User: The target is the molybdopterin synthase catalytic subunit from Bacteroidota: MIHIDLTDQPIDVAAALRTVEDDGAGAINTFIGAVRNKSTGRPVVRLEYEAYDSMALHQLRKVAEQAVEQWPMLKKVTVIHRKGTLYIGDVAVVVAVSTPHRAESFAACQYIIDTLKQVVTIWKKEFYEDGDVWVAAHP

The starting minibinder is: QKYDLDVEIKEEFIDDDGEFFIWARVEAVDKKTGREYEVNLIFVFKPGSTDVEVLAFSAGKSLTRTFPAESFSEEHIDELVDLLAQ

Computed backbone of the complex, before any changes:
Amino acid sequence: MIHIDLTDQPIDVAAALRTVEDDGAGAINTFIGAVRNKSTGRPVVRLEYEAYDSMALHQLRKVAEQAVEQWPMLKKVTVIHRKGTLYIGDVAVVVAVSTPHRAESFAACQYIIDTLKQVVTIWKKEFYEDGDVWVAAHP
Amino acid sequence: QKYDLDVEIKEEFIDDDGEFFIWARVEAVDKKTGREYEVNLIFVFKPGSTDVEVLAFSAGKSLTRTFPAESFSEEHIDELVDLLAQ
Repeated sequence: MIHIDLTDQPIDVAAALRTVEDDGAGAINTFIGAVRNKSTGRPVVRLEYEAYDSMALHQLRKVAEQAVEQWPMLKKVTVIHRKGTLYIGDVAVVVAVSTPHRAESFAACQYIIDTLKQVVTIWKKEFYEDGDVWVAAHP
Repeated sequence: QKYDLDVEIKEEFIDDDGEFFIWARVEAVDKKTGREYEVNLIFVFKPGSTDVEVLAFSAGKSLTRTFPAESFSEEHIDELVDLLAQ
């Protein structure tokens, strides 16, 4: 099962991990991306993530489906990305996967996060302490 | 045109409301300076509209513009790249 969400609400990480629980899964792996107080060496005050919802959801699902094709033993996959305004420490993205055994959980989890950063049209605006703004053309 | 443009369509899809989306990546080279830019364009065509909404974003800047769909051309892409490069 694949669960995809693009939300303007805080991500409940514990709930996200529960969505990939499966009786046949002996391993769960996750990536949690949080807003740091620095990017490219500059202090960041906040981020804003933007996307066209339909496009981003389509692309996120496609990445998860490609992972399932590569690792057919995947039991469940969850990808949740946050949109809108985020502050230091807020969770921007959660990837969670479950597999029978641990090795594939690491590989699939890494594949999903690395791939979505390249192919999903979610972009971010970084707001710095001096009032300057920078756009990163990827999540 | 101020730039040499290489446009690659990355993805196309139609959502449940009938809106048609195209994601294109543009590699642009300023003809005078040789500077290279990577620009992403998302085109949105809404049912019943003769316009296309274009969301342009790159490292450093993003913007949105609307054009008549039938007249959209590489010259408009050149202009969007130039706006992002400023």

Advisor: Every structure and binding effect discussed here is a computational prediction, not a measurement.

User: Binder F57, on strand 4, rests against target T121, W123 and A137. Is F57->H harmful or helpful to the complex?

Advisor: Neither; it is predicted to be roughly neutral, so the start remains the running best. Of those partners, the smaller, more polar histidine keeps only W123. Contacts with target S54 also thin out, but new ones, such as binder N40 against target W123, may compensate.

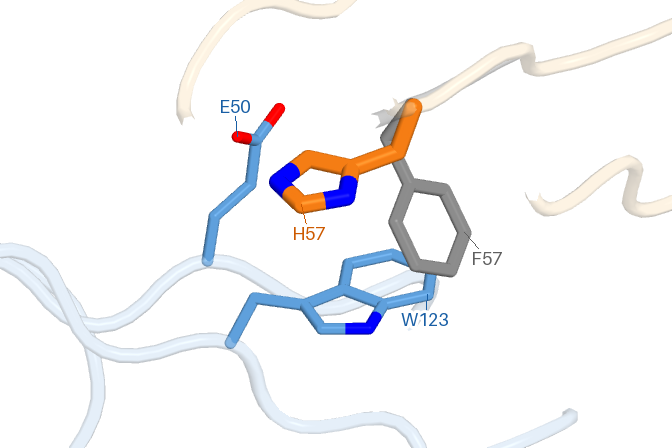
F57->H near target E50 and W123, with the old binder laid onto the new pose, the old side chain gray, the new one orange and target residues blue. The close-ups each come from a single predicted structure, whose polar contacts are dashed; the text goes by what most predictions agree on, which may be fewer bonds.

User: Binder W23, on strand 2, touches target V119 and T121, while binder E19 has no steady contact and K61 grazes target V135. Is E19->N + W23->Y + K61->G bad news for binding?

Advisor: No, predicted binding rises, and this becomes the running best. Binder Y23 lies against target M55 and T121, and binder R25 gains a hydrogen bond to target H138. The other two mutated positions stay peripheral. The smaller ring may fit better, but this step cannot separate the three mutations.

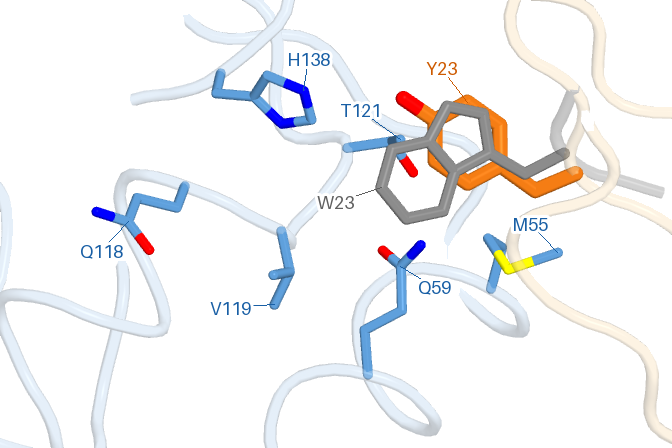
W23->Y among target M55, V119, T121 and H138.

User: On strands 3 and 4, binder I42 touches target M55, V44 touches target Y52, and L55 touches target Y52 and W123. Would I42->R + V44->N + L55->I hurt the binder's grip?

Advisor: Yes, it is predicted to weaken binding greatly and is dropped. No reliable pose emerges, so new contacts are unknown. Putting charged and polar groups into a hydrophobic patch is a plausible cause.

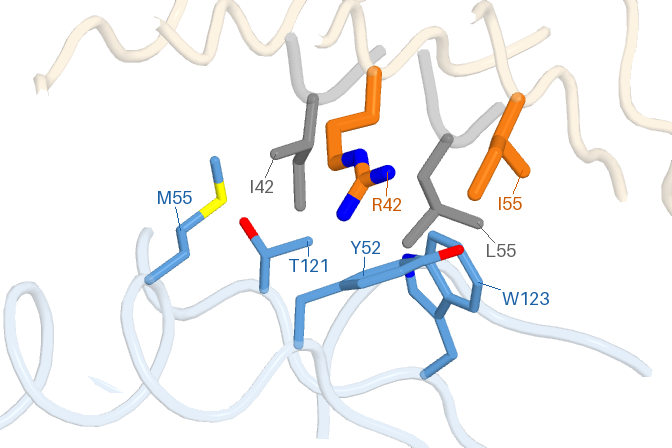
I42->R + L55->I with target Y52, M55, T121 and W123.

User: Binder E11, on strand 1, hydrogen-bonds to target H58, touches Q59 and forms a salt bridge with K62. Binder D15 brushes target S54, and I42 meets target M55. How should E11->Q + D15->R + I42->A rank against the running best?

Advisor: Far below it in predicted binding. The binder has no dependable placement. Glutamine cannot form the salt bridge and alanine offers less hydrophobic surface, though the charge reversal could also contribute.

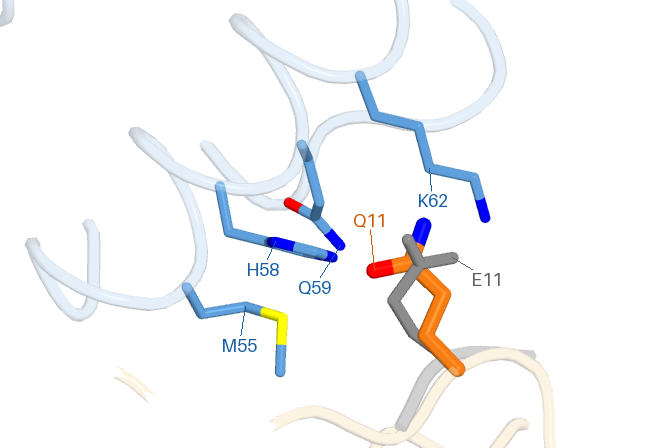
E11->Q, laid onto the earlier design's pose, beside target M55, H58, Q59 and K62.

User: Binder F13, on strand 1, lies against target helix residues S54, M55 and H58. Is F13->L an upgrade or a downgrade?

Advisor: A predicted downgrade, so it is not kept. Leucine reaches the same residues, while binder I42 shifts from target M55 to Y52. The contacts do not clearly explain the loss.

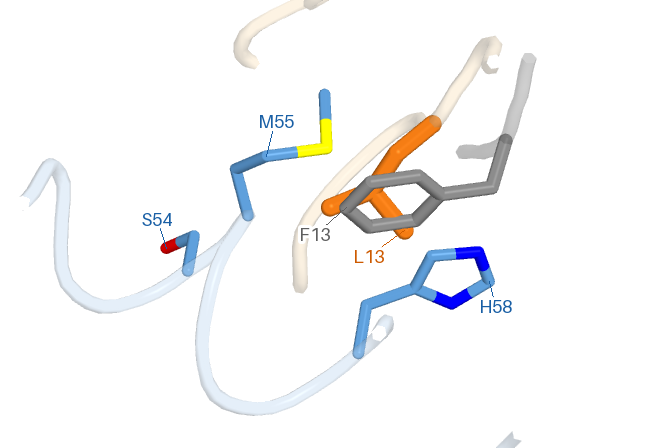
F13->L against target S54, M55 and H58.

User: Binder F21, on strand 2, contacts target Y52, S54 and M55. If F21->A were made, would binding suffer?

Advisor: No, predicted binding actually improves, making this the running best. Alanine only skims target Y52 and M55, and binder D15 now rests on target S54. Perhaps the bulky ring crowds this patch, and removing it lets its neighbours settle.

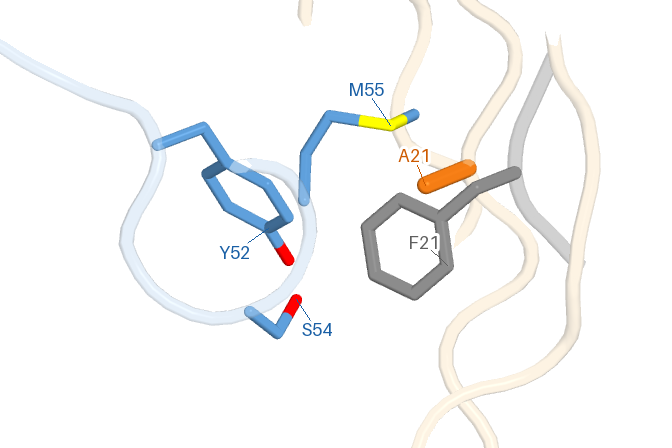
F21->A beside target Y52, S54 and M55.

User: Binder E11 now engages target M55, H58 and K62, while F13 covers target S54, M55 and H58. Is E11->D + F13->V harmful or helpful?

Advisor: Helpful, by prediction, and both carry forward. Binder D11 keeps the hydrogen bond to target H58 and the salt bridge with K62. Valine retains the ring's partners, and binder A21 settles on target Y52, although D15 lets go of target S54. Shorter side chains may seat the strand better against the helix, but neither mutation can be credited alone.

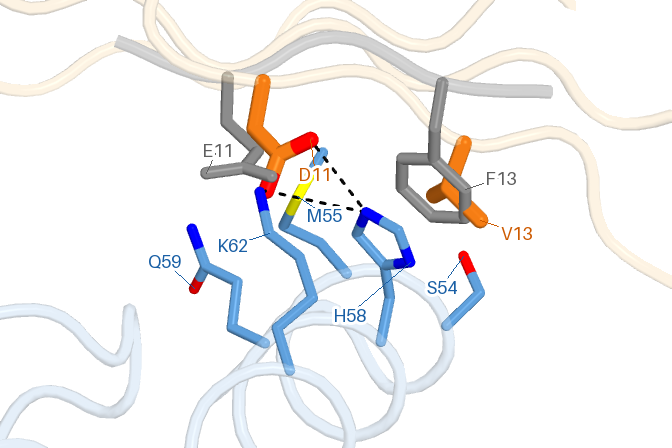
E11->D + F13->V facing target S54, M55, H58 and K62.

User: Binder N19, on strand 2, grazes target Y52, and S58, on strand 4, grazes target V135. Is N19->G + S58->R bad news?

Advisor: No, computed binding rises, and this becomes the running best. Glycine has no steady contact, and arginine only brushes target V135 and A137. The benefit may be indirect, since binder D15 gains hydrogen bonds to target Y52 and S54.

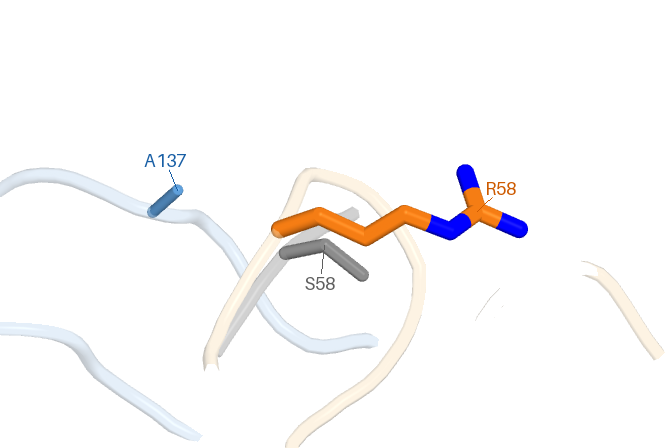
S58->R near target A137.

User: Binder loop residue K46 hydrogen-bonds to target Y52, and S62, on strand 5, touches target V135. Would K46->F + S62->D hurt the grip?

Advisor: No, binding is expected to hold steady, and the running best is unchanged. Phenylalanine loses the hydrogen bond. Aspartate gains one to target W123 and a salt bridge with target K125, but sits near the like charge of target E50. These gains and costs may cancel.

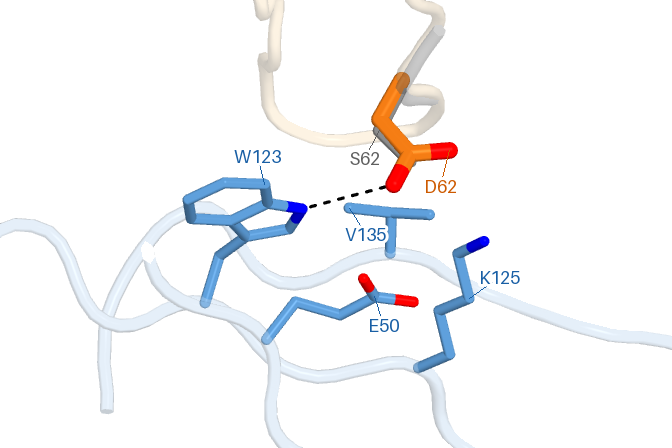
S62->D among target E50, W123, K125 and V135.

User: Binder loop residue G60 forms a backbone-to-backbone hydrogen bond with target V135. Binder I22, on strand 2, skims target M55, and K46 bonds to target Y52. Where should I22->Y + K46->V + G60->L rank?

Advisor: Far below the running best in the predictions. Both hydrogen bonds disappear, leucine leans on target W134, and the new tyrosine stays marginal. A side chain in place of glycine may distort the loop's backbone pairing, though that mutation is not isolated.

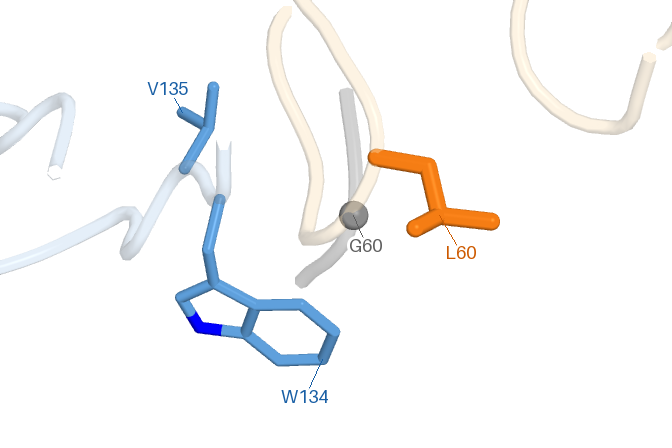
G60->L beside target W134 and V135.

User: Binder V44 sits against target Y52, and binder loop residue A59 lightly touches target W134, V135 and A137. Is V44->F + A59->L an upgrade or a downgrade?

Advisor: A large predicted downgrade, and it is discarded. Phenylalanine still meets target Y52 and leucine rests on target W134, but binder K46 loses its bond to target Y52. Extra bulk at either site may disturb the fit.

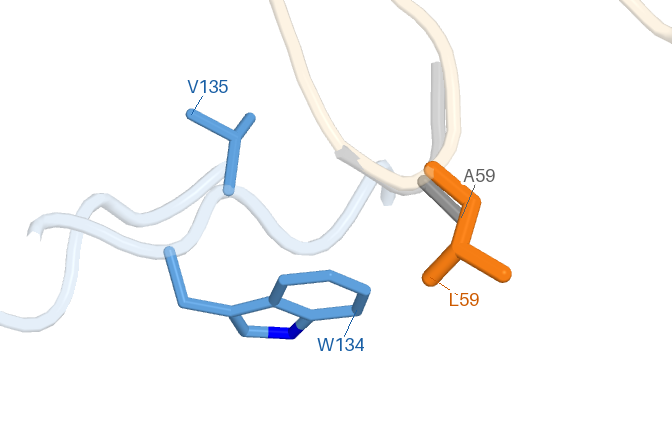
A59->L beside target W134 and V135.

User: Binder D11 engages target M55, H58 and K62, and binder D15 hydrogen-bonds to target Y52 and S54. With D11->W + D15->I, would binding suffer?

Advisor: Yes, predicted binding suffers badly, so both aspartates stay. No trustworthy pose is found. The hydrophobic replacements probably remove the polar links that position strand 1.

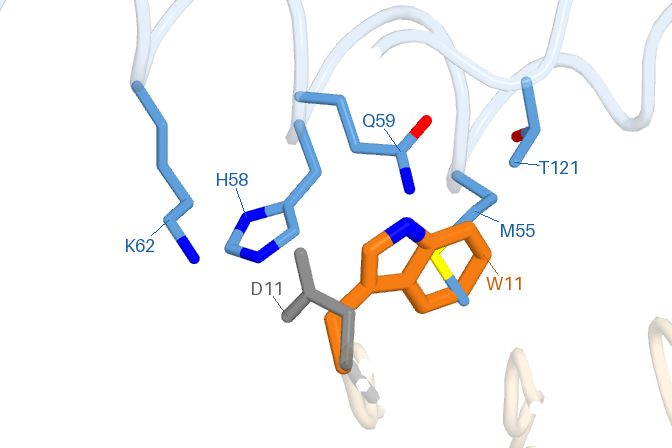
D11->W, laid onto the earlier design's pose, near target M55, H58 and K62.

User: Binder Y23 contacts target M55 and T121, and F57 spans target T121, W123 and A137. Is Y23->W + F57->N harmful or helpful?

Advisor: Harmful, as modelled, and neither is kept. Tryptophan adds contacts with target V119 and P139, but asparagine retains only target W123. Histidine is tolerated there with the same reduced contact, so the cost may come from losing a ring altogether, from restoring tryptophan, or from both.

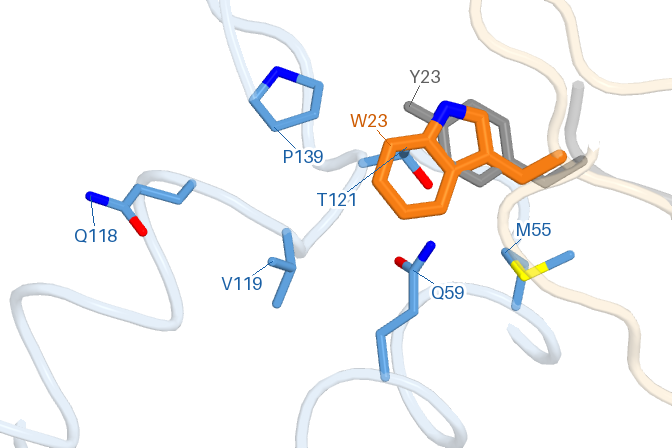
Y23->W among target M55, V119, T121 and P139.

User: Binder D11 touches target M55 and bonds with H58 and K62, while binder L55 lies on target Y52 and W123. Is D11->S + L55->F bad news?

Advisor: Yes, computed binding suffers, and the running best stands. Phenylalanine keeps leucine's partners, but serine touches only target M55. Losing the salt bridge and hydrogen bond is a likely cause, though the larger ring may contribute.

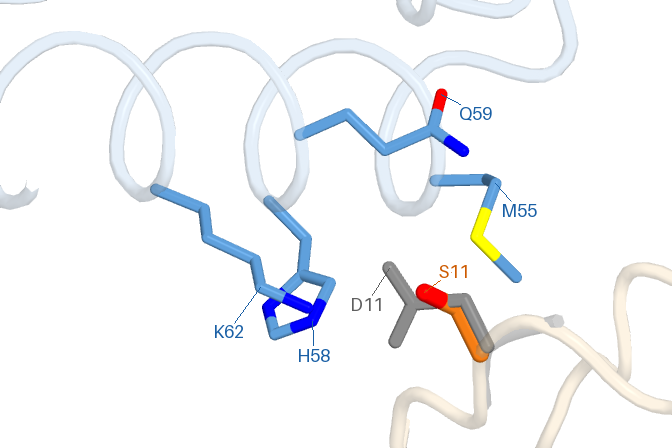
D11->S facing target M55, H58, Q59 and K62.

User: Binder V44 rests on target Y52. Would V44->T alone hurt the grip?

Advisor: Yes, it is predicted to weaken binding sharply, so valine stays. Threonine still touches target Y52, but binder K46 loses its hydrogen bond to that residue. Threonine has nearly valine's shape, with a hydroxyl replacing a methyl, which suggests that polarity is costly beside this ring.

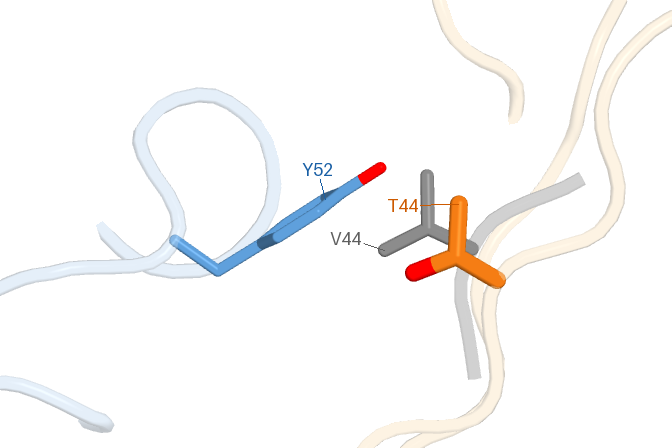
V44->T against target Y52.

User: Binder I22 skims target M55, V44 meets target Y52, and G61, on strand 5, grazes target V135. How should I22->L + V44->M + G61->I rank?

Advisor: Far below the running best in predicted binding. The contacts are essentially unchanged and do not explain the drop. Together with the other replacements of binder V44, it hints that this site needs compactness as well as a nonpolar surface.

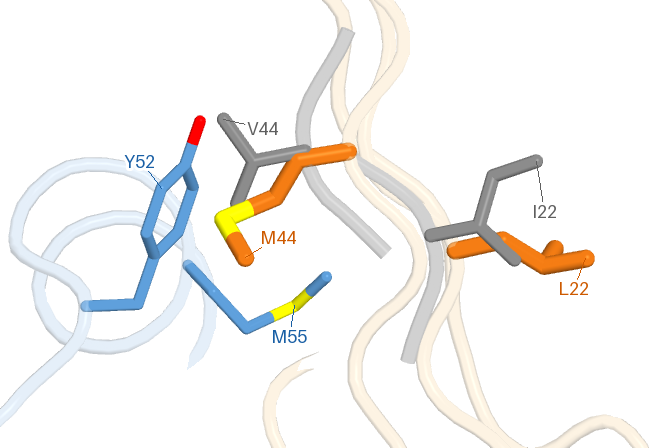
V44->M + I22->L near target Y52 and M55.

User: Which design is best overall, and what does this target want from a binder?

Advisor: The best carries E11->D + F13->V + E19->G + F21->A + W23->Y + S58->R + K61->G. It is predicted to bind far better than the start, with a confidently modelled interface: QKYDLDVEIKDEVIDDDGGFAIYARVEAVDKKTGREYEVNLIFVFKPGSTDVEVLAFRAGGSLTRTFPAESFSEEHIDELVDLLAQ

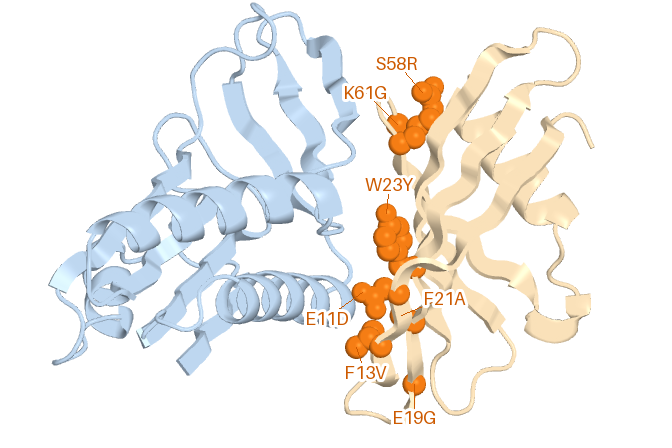
The final complex, with the target pale blue, the binder pale orange and side chains that differ from the start as orange spheres.

The predictions favor a hydrophobic sheet face against target Y52, M55, T121 and W123. Binder A21, I42, V44 and L55 gather around target Y52, and single mutations support a small residue at 21 and nonpolar valine at 44. Binder Y23 and F57 supply aromatic packing, with histidine tolerated at 57. Against the target helix, binder V13 fares well when paired with D11, whereas leucine alone fares worse than phenylalanine.

Around that face, the predictions favor an acidic side chain at binder position 11 for target H58 and K62, a hydrogen-bonding one at 15 for target Y52 and S54, and glycine at 60 for backbone pairing with target V135. They argue most directly against polarity at binder position 44. From combined mutations, and so less certainly, they also discourage a charge at 42, extra bulk at 44 or 59 to 61, and removing the acids at 11 and 15.